The target is a monooxygenase from Hyphomicrobiales. Its site is a mostly helical surface, where several acidic side chains and an arginine lie among hydrophobic patches.

Target sequence: MIAEMVMFQLPAGMSRDDVLAAAYDTVPGWQANGDLLRKHYLLDEDNRTYGFYLWRSREAAERAHGSEFRQRVRERFGCEPSISYYDALLVLDNLNGEVSEDLGGPVSAP

Starting antibody Fv: VH: EVQLVQSGAEVKKPGESLKISCKASGYDFTDVWIGWVRQMPGKGLEWMGIILVQFDVTRYSPSFQGQVTISADKSISTAYLQWSSLKASDTAMYYCARRLSEESYFKYWGQGTLVTVSS VL: DIQMTQSPSSLSASVGDRVTITCQASQDVVKFLNWYQQKPGKAPKLLIYDASSLQTGVPSRFSGSGSGTDFTLTISSLQPEDIATYYCQQALLLFLLTFGQGTKVEIK

The two are predicted to dock like this:
Amino acid sequence: MIAEMVMFQLPAGMSRDDVLAAAYDTVPGWQANGDLLRKHYLLDEDNRTYGFYLWRSREAAERAHGSEFRQRVRERFGCEPSISYYDALLVLDNLNGEVSEDLGGPVSAP
Amino acid sequence: EVQLVQSGAEVKKPGESLKISCKASGYDFTDVWIGWVRQMPGKGLEWMGIILVQFDVTRYSPSFQGQVTISADKSISTAYLQWSSLKASDTAMYYCARRLSEESYFKYWGQGTLVTVSS
Amino acid sequence: DIQMTQSPSSLSASVGDRVTITCQASQDVVKFLNWYQQKPGKAPKLLIYDASSLQTGVPSRFSGSGSGTDFTLTISSLQPEDIATYYCQQALLLFLLTFGQGTKVEIK
Repeated sequence: MIAEMVMFQLPAGMSRDDVLAAAYDTVPGWQANGDLLRKHYLLDEDNRTYGFYLWRSREAAERAHGSEFRQRVRERFGCEPSISYYDALLVLDNLNGEVSEDLGGPVSAP
Repeated sequence: EVQLVQSGAEVKKPGESLKISCKASGYDFTDVWIGWVRQMPGKGLEWMGIILVQFDVTRYSPSFQGQVTISADKSISTAYLQWSSLKASDTAMYYCARRLSEESYFKYWGQGTLVTVSS
Repeated sequence: DIQMTQSPSSLSASVGDRVTITCQASQDVVKFLNWYQQKPGKAPKLLIYDASSLQTGVPSRFSGSGSGTDFTLTISSLQPEDIATYYCQQALLLFLLTFGQGTKVEIK
């Protein structure tokens, strides 16, 4: 499993509620992606948006966030997204009382 | 085929409530934004607000915040625009329009609902 | 709020004339500007999206150009059926939308 952090700058005029509405606008597309296991939508006080993703594989993440995605971010927001990858070792979910290690192994491309 | 069919013309008095409707057909109503646009007699188009039906998420133009209520009933593929107390200045044509997720434009429009508010 | 100013407010032209309508945004909207046509008694119809992309079924005599704050709708050869009011609309934030005041086009 692969964790991915995607960050980019949103326009300064967007309120928290505007950003939340924009996040909801993306949800149907992500729901259709069978390789995406989890996404957290995050916002800081400088209107930087972060997507924290848990993927089945790095290849799935790179297909979703390739050159076409980077072009859309440049066109919409005038910035380059920052993307980082991590080996996702363990998920602790206190709300549901679960601890999961099936998130631990990225699959390298053949 | 994608269609938006609005409720019929309304003649009302100041202070009355009103709920007009926009019924969708030919697509999945839950994956779309339904927007509302006012056109006062002889005037241009004014953006009122929008709803993402799947999640009941609404955003209003600052000019219309607190003035109207936008809602939807996904079980009957219908969006609503509602006033709790009409004013004569609410006399206008009202359009609904649809866009898909992550699109910036409205391809499909309802036929309009004329609302007349007079003593 | 992003203000949209169209010019001219109205125009009258002959069949076959080249018609140009401009739209100016009060701040940078990148390419996220749409054009709509509204014929008398009808709902608006999408013509151009994202500054220059022609909507399916719209005649090729319509074109859009511009970016940032200045945008243009062009009708290369005006036809009788093009009598309408034309609106620009910024869509930078996807749900905080504003229309221009409209440009009425007539045949003389």

All structures and binding outcomes here were computed, and none was measured. Numbering is sequential along each chain. H: and L: mark the binder's heavy and light chains, and unprefixed residues belong to the target.

Initially, the heavy chain covered the stretch from Asp17 to Gln31, while the light chain reached Pro11, Met14, Ala21, Ala22, Glu75 and Arg76. Each variant was compared with its parent, the best design at that point.

## Variant 1

With H:Arg59 to Asn and H:Ser104 to Ile, predicted affinity fell. The CDR-H2 arginine had formed a salt bridge with Asp18 and lain against Asp17 and Ala21, whereas asparagine found no lasting partner. The isoleucine's contact with Arg76 apparently did not compensate, and L:Leu94 lost touch with that residue.

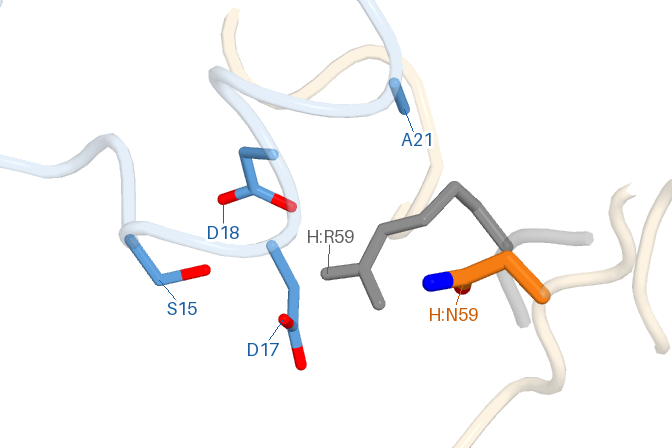
H:Arg59 to Asn near Asp17, Asp18 and Ala21, with the old side chain gray, the new one orange and target residues blue. Here and below, any dashes link polar atoms that lie close in one sampled model; only those that persist from model to model count as bonds in the text.

## Variant 2

L:Leu92 to Phe and L:Leu96 to Phe, both in CDR-L3, were predicted to be tolerated, without improving on the parent. L:Phe92 kept the hydrogen bond to Arg76, which uses the binder's backbone. L:Phe96 reached Asp18, to no evident benefit.

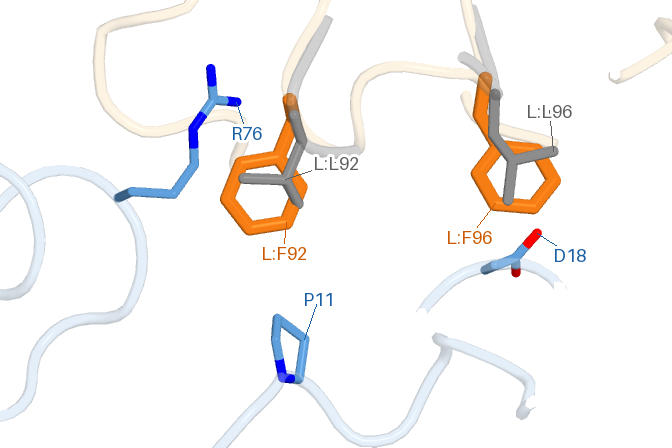
L:Leu92 to Phe and L:Leu96 to Phe, with Pro11, Asp18 and Arg76.

## Variant 3

H:Phe55 to Gln, H:Glu102 to Pro and L:Leu92 to Phe gave a poorer predicted binder. Proline, which has no backbone NH, lost the glutamate's backbone hydrogen bond to Asp25 and its contact with Thr26. H:Gln55 retained Tyr24 but not Val27, so either heavy-chain substitution could have been costly.

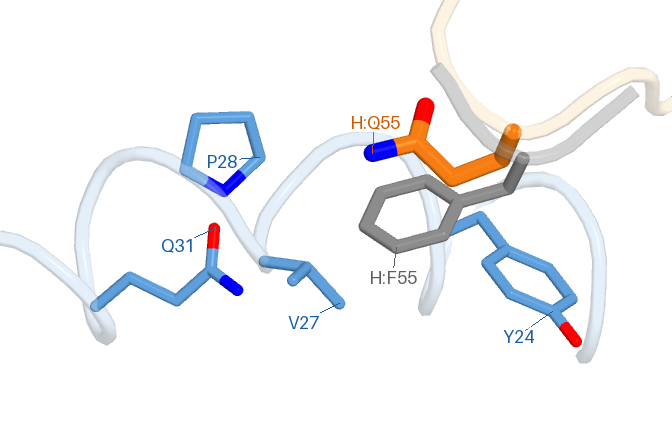
H:Phe55 to Gln beside Tyr24 and Val27.

## Variant 4

Computed binding went down with H:Phe55 to Leu and H:Arg59 to Lys. The original CDR-H2 residues had covered Tyr24 and Val27 and paired with Asp18. The variant could not be placed reliably on the target, so its contacts offered no explanation.

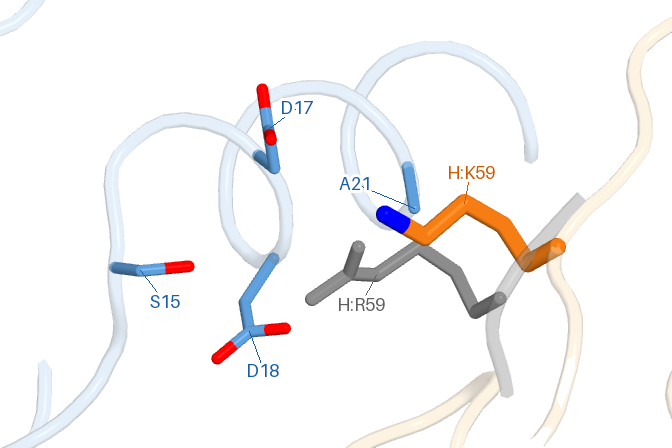
H:Arg59 to Lys, shown with Asp17, Asp18 and Ala21.

## Variant 5

The calculation disfavored H:Arg59 to Glu with L:Leu94 to Val. A negative charge now sat beside Asp18, probably turning attraction into repulsion. The shorter valine also only grazed Arg76, against which the leucine had rested.

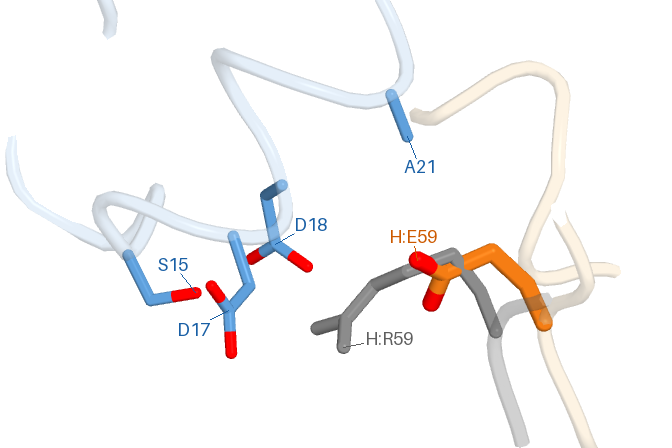
H:Arg59 to Glu near Asp17, Asp18 and Ala21.

## Variant 6

H:Val57 to Ser, L:Phe32 to Tyr and L:Phe95 to His lowered predicted affinity. All three added polarity, respectively opposite Ala21 and Tyr24, Glu75 and Arg76, and Ala21 and Ala22. Weakened hydrophobic contact is plausible, but the modelled complex was too uncertain to show it.

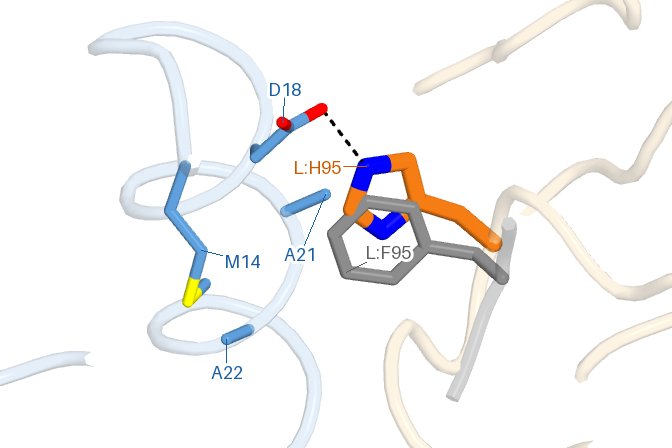
L:Phe95 to His, shown with Asp18, Ala21 and Ala22.

## Variant 7

H:Phe55 to Tyr and L:Leu92 to Trp raised predicted affinity, and both were carried forward. Tryptophan kept the backbone hydrogen bond to Arg76, added a bond to that residue's backbone and reached Pro11, as suits a large ring with an NH donor. Tyrosine preserved the Tyr24 and Val27 contacts, though H:Gln54 lost its bond to Gln31. The new contacts were tryptophan's, but neither substitution was tested alone.

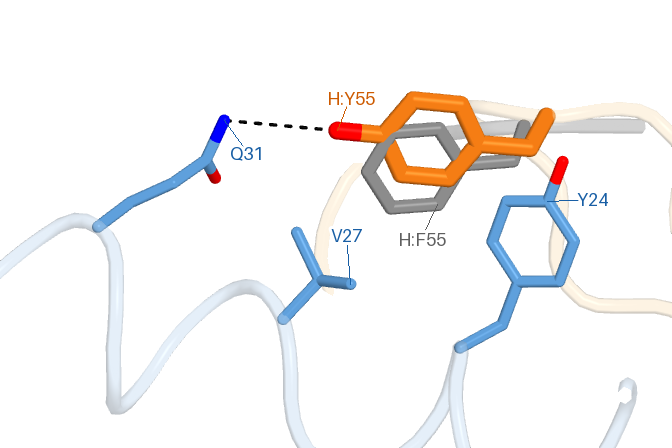
H:Phe55 to Tyr beside Tyr24, Val27 and Gln31.

## Variant 8

After H:Arg99 to Asp, L:Phe95 to Thr and L:Leu96 to Phe, computed binding dropped sharply. The charge reversal in CDR-H3 removed a salt bridge to Asp25, and threonine exchanged the ring's cover of Ala21 and Ala22 for a hydrogen bond to Asp18. These losses seemingly far outweighed a new bridge from H:Arg59 to Asp17.

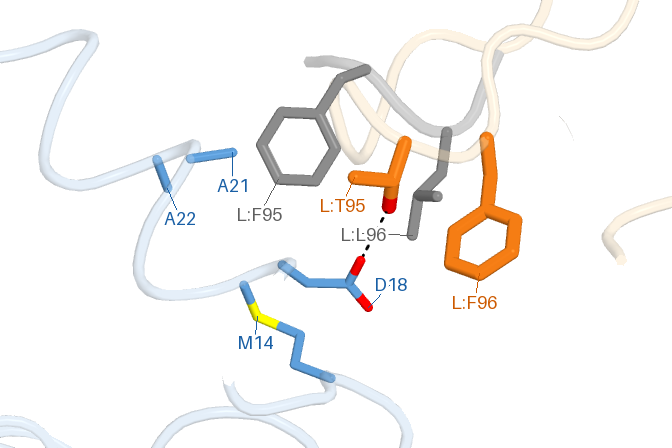
L:Phe95 to Thr and L:Leu96 to Phe, with Asp18, Ala21 and Ala22.

## Variant 9

H:Arg99 to Lys with L:Leu94 to Phe made a better predicted binder, which became the parent. Lysine maintained the Asp25 salt bridge, while phenylalanine lay against Asp25 where leucine had touched Arg76. L:Ala91 lost its backbone bond to Arg76, so the contacts did not clearly account for the gain.

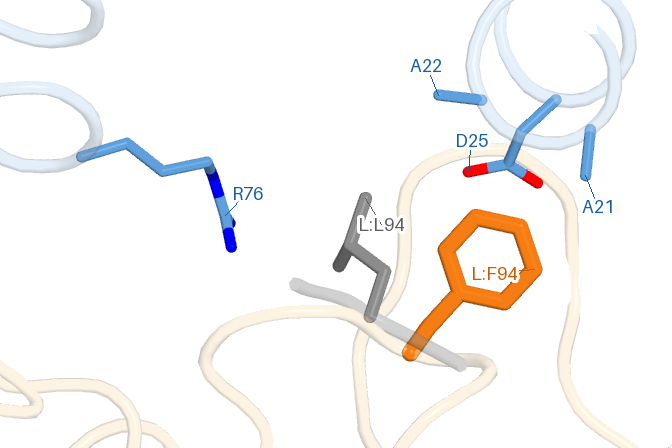
L:Leu94 to Phe among Ala21, Ala22, Asp25 and Arg76.

## Variant 10

H:Tyr55 to Leu and H:Ser101 to Thr were predicted to be damaging. Leucine touched Val27 instead of Tyr24. Threonine stayed beside Asp25 but lost the serine's hydrogen bond to its backbone and the contact with Pro28, perhaps because the extra methyl group fitted poorly.

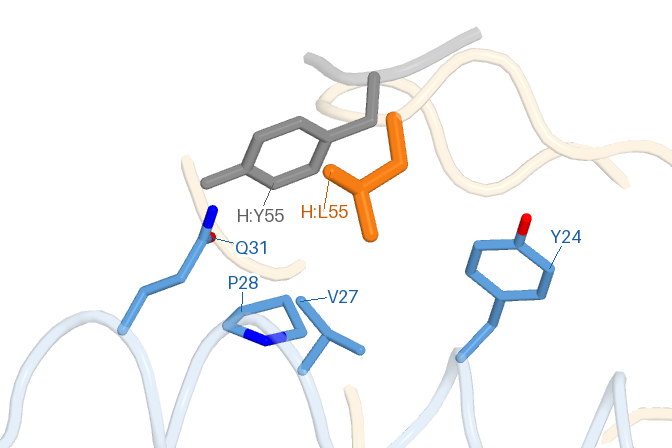
H:Tyr55 to Leu near Tyr24 and Val27, with the old binder laid onto the new pose.

## Variant 11

Predicted affinity rose with H:Asp31 to Asn, H:Ser104 to Asp and L:Val30 to Ala, and all three were kept. Where serine had only brushed Arg76, the CDR-H3 aspartate formed a salt bridge. H:Asn31 stayed against Pro28, and L:Ala30 largely withdrew from Glu75. The new charge pair is a plausible contributor, although its effect was not isolated.

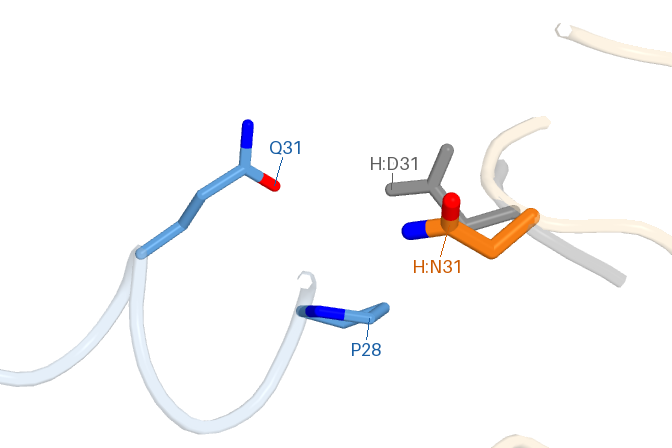
H:Asp31 to Asn beside Pro28 and Gln31.

## Variant 12

H:Tyr55 to Trp with L:Leu93 to Val was disfavored by the calculation. Tryptophan still met Tyr24, but valine lost the leucine's contact with Met14 and scarcely reached Arg76. A longer hydrophobic side chain may be needed to engage that methionine.

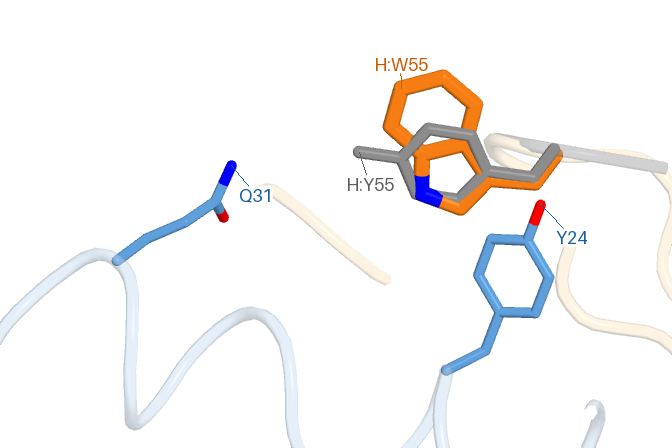
H:Tyr55 to Trp near Tyr24 and Gln31.

## Variant 13

H:Tyr55 to Phe and H:Ser101 to Lys reduced computed binding. Phenylalanine held Tyr24 and added Val27, whereas lysine gave up both the hydrogen bond to the Asp25 backbone and close contact with Pro28. As in variant 10, this suggested that the small serine suited its place.

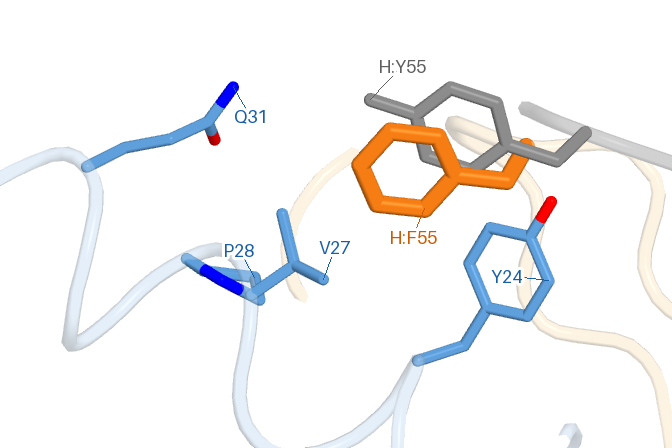
H:Tyr55 to Phe beside Tyr24 and Val27.

## Variant 14

Combining H:Asn31 to Trp, H:Leu52 to Phe and H:Tyr55 to Ile produced a poorer predicted binder. Tryptophan added contact with Val27 and a hydrogen bond to Gln31, and both CDR-H2 replacements still touched Tyr24. The contacts left the decline unexplained.

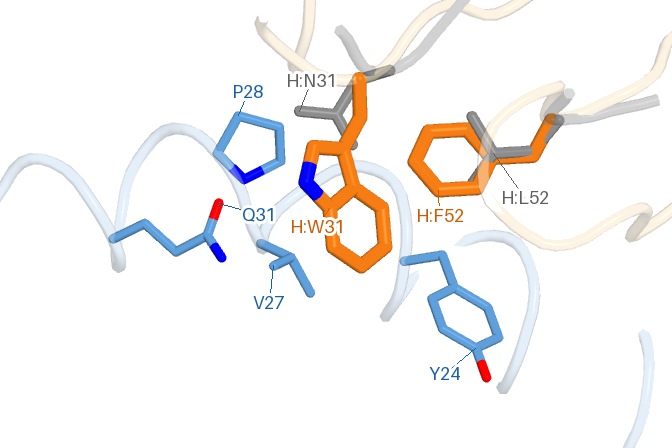
H:Asn31 to Trp and H:Leu52 to Phe, with Tyr24, Val27, Pro28 and Gln31.

## Variant 15

With H:Glu102 to Asp and L:Phe95 to Arg, predicted affinity fell steeply. The shorter acid lost the backbone bond to Asp25 and the contact with Thr26. L:Arg95 left Ala21 and Ala22 and paired with Asp18, while H:Arg59 lost its own bridge there. Hydrophobic cover was thus given up for a salt bridge that merely replaced another.

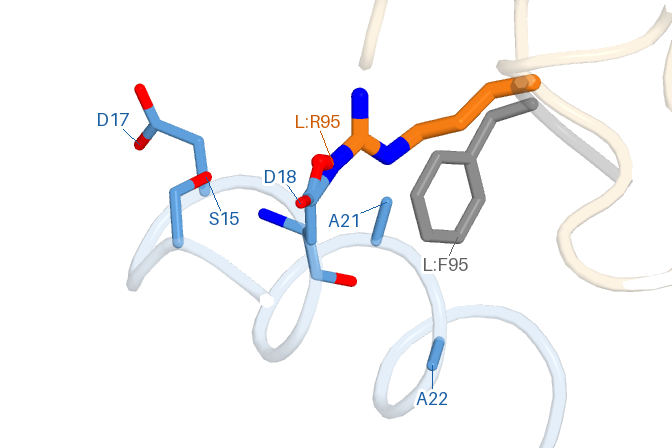
L:Phe95 to Arg near Asp18, Ala21 and Ala22.

## Variant 16

H:Phe29 to Leu and H:Lys99 to Arg left computed binding about level, so the parent stayed. Neither CDR-H1 side chain engaged the target steadily, and arginine bridged to Asp25 as lysine had. Positive charge seemed to matter more than which residue supplied it.

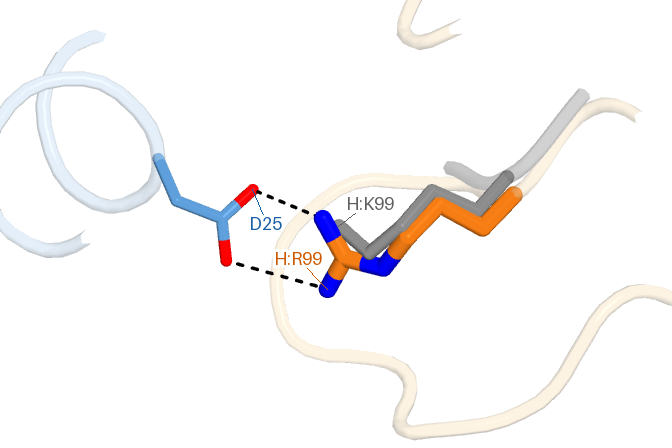
H:Lys99 to Arg opposite Asp25.

## Variant 17

H:Tyr55 to Ala with L:Phe32 to Trp was predicted to be tolerated but was not adopted. Even alanine touched Tyr24, and the CDR-L1 tryptophan added Glu75 to the existing Arg76 contact. Either the tyrosine ring was dispensable or the tryptophan offset its loss.

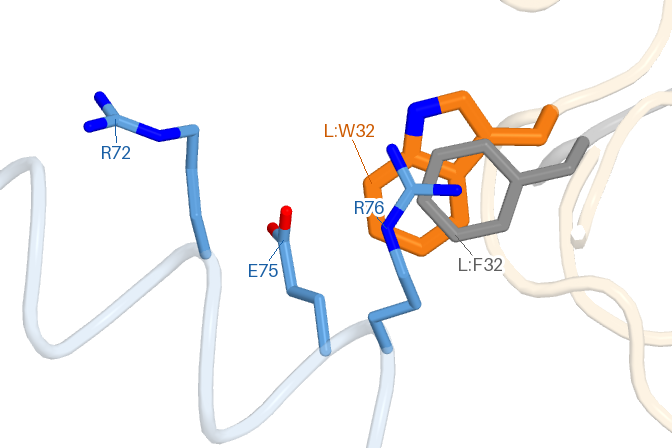
L:Phe32 to Trp near Arg72, Glu75 and Arg76.

## Variant 18

Predicted affinity hardly moved with H:Tyr55 to His and H:Leu100 to His, and the parent was retained. H:His55 preserved the Tyr24 contact, while H:His100, like the leucine, only skimmed Asp25.

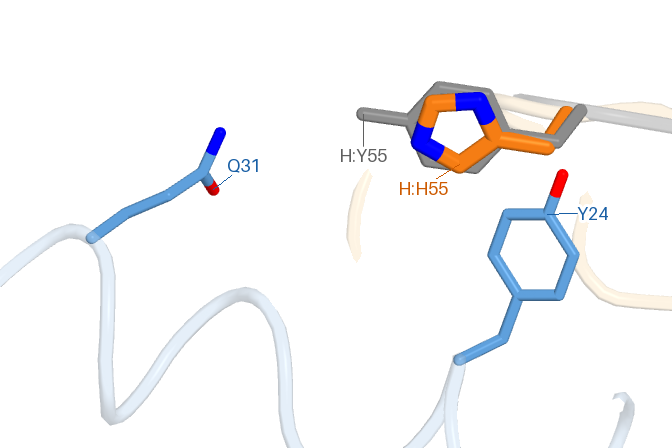
H:Tyr55 to His beside Tyr24 and Gln31.

## The resulting design

Variant 11 was the best overall and a far better predicted binder than the start. Its accumulated substitutions gave it H:Asn31, H:Tyr55, H:Lys99, H:Asp104, L:Ala30, L:Trp92 and L:Phe94, and its interface was modelled with confidence.

Final sequence: VH: EVQLVQSGAEVKKPGESLKISCKASGYDFTNVWIGWVRQMPGKGLEWMGIILVQYDVTRYSPSFQGQVTISADKSISTAYLQWSSLKASDTAMYYCARKLSEEDYFKYWGQGTLVTVSS VL: DIQMTQSPSSLSASVGDRVTITCQASQDVAKFLNWYQQKPGKAPKLLIYDASSLQTGVPSRFSGSGSGTDFTLTISSLQPEDIATYYCQQAWLFFLLTFGQGTKVEIK

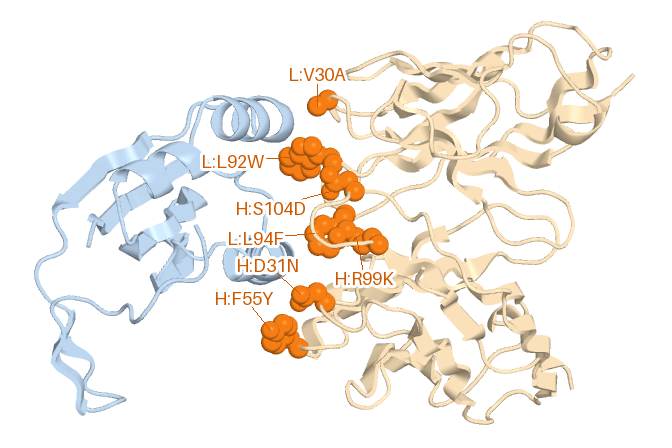
The final complex, with the target pale blue, the binder pale orange and side chains that differ from the start as orange spheres.

Because substitutions always came in groups, the preferences of single positions are inferences. The predictions favored complementary charges across the site: H:Arg59 opposite Asp18, lysine or arginine at H:99 opposite Asp25, and H:Asp104 opposite Arg76. L:Lys31 also paired with Glu75 and H:Trp33 hydrogen-bonded to Asp25, though neither was varied.

Alongside these, the calculation favored a hydrophobic CDR-L3, with L:Trp92 against Pro11, Arg76 and Phe77, L:Leu93 on Met14, L:Phe94 beside Asp25, and L:Phe95 over Ala21 and Ala22. In CDR-H3 it favored keeping H:Ser101 and H:Glu102, both hydrogen-bonded to Asp25. H:55 faced Tyr24 but showed no simple side-chain requirement.

The changes to avoid, by these predictions, were replacing H:Arg59, placing acids opposite Asp18 or Asp25, making L:95 polar or charged, and disturbing the CDR-H3 hydrogen bonds. Every variant that did so was a poorer predicted binder, even when it gained contacts elsewhere.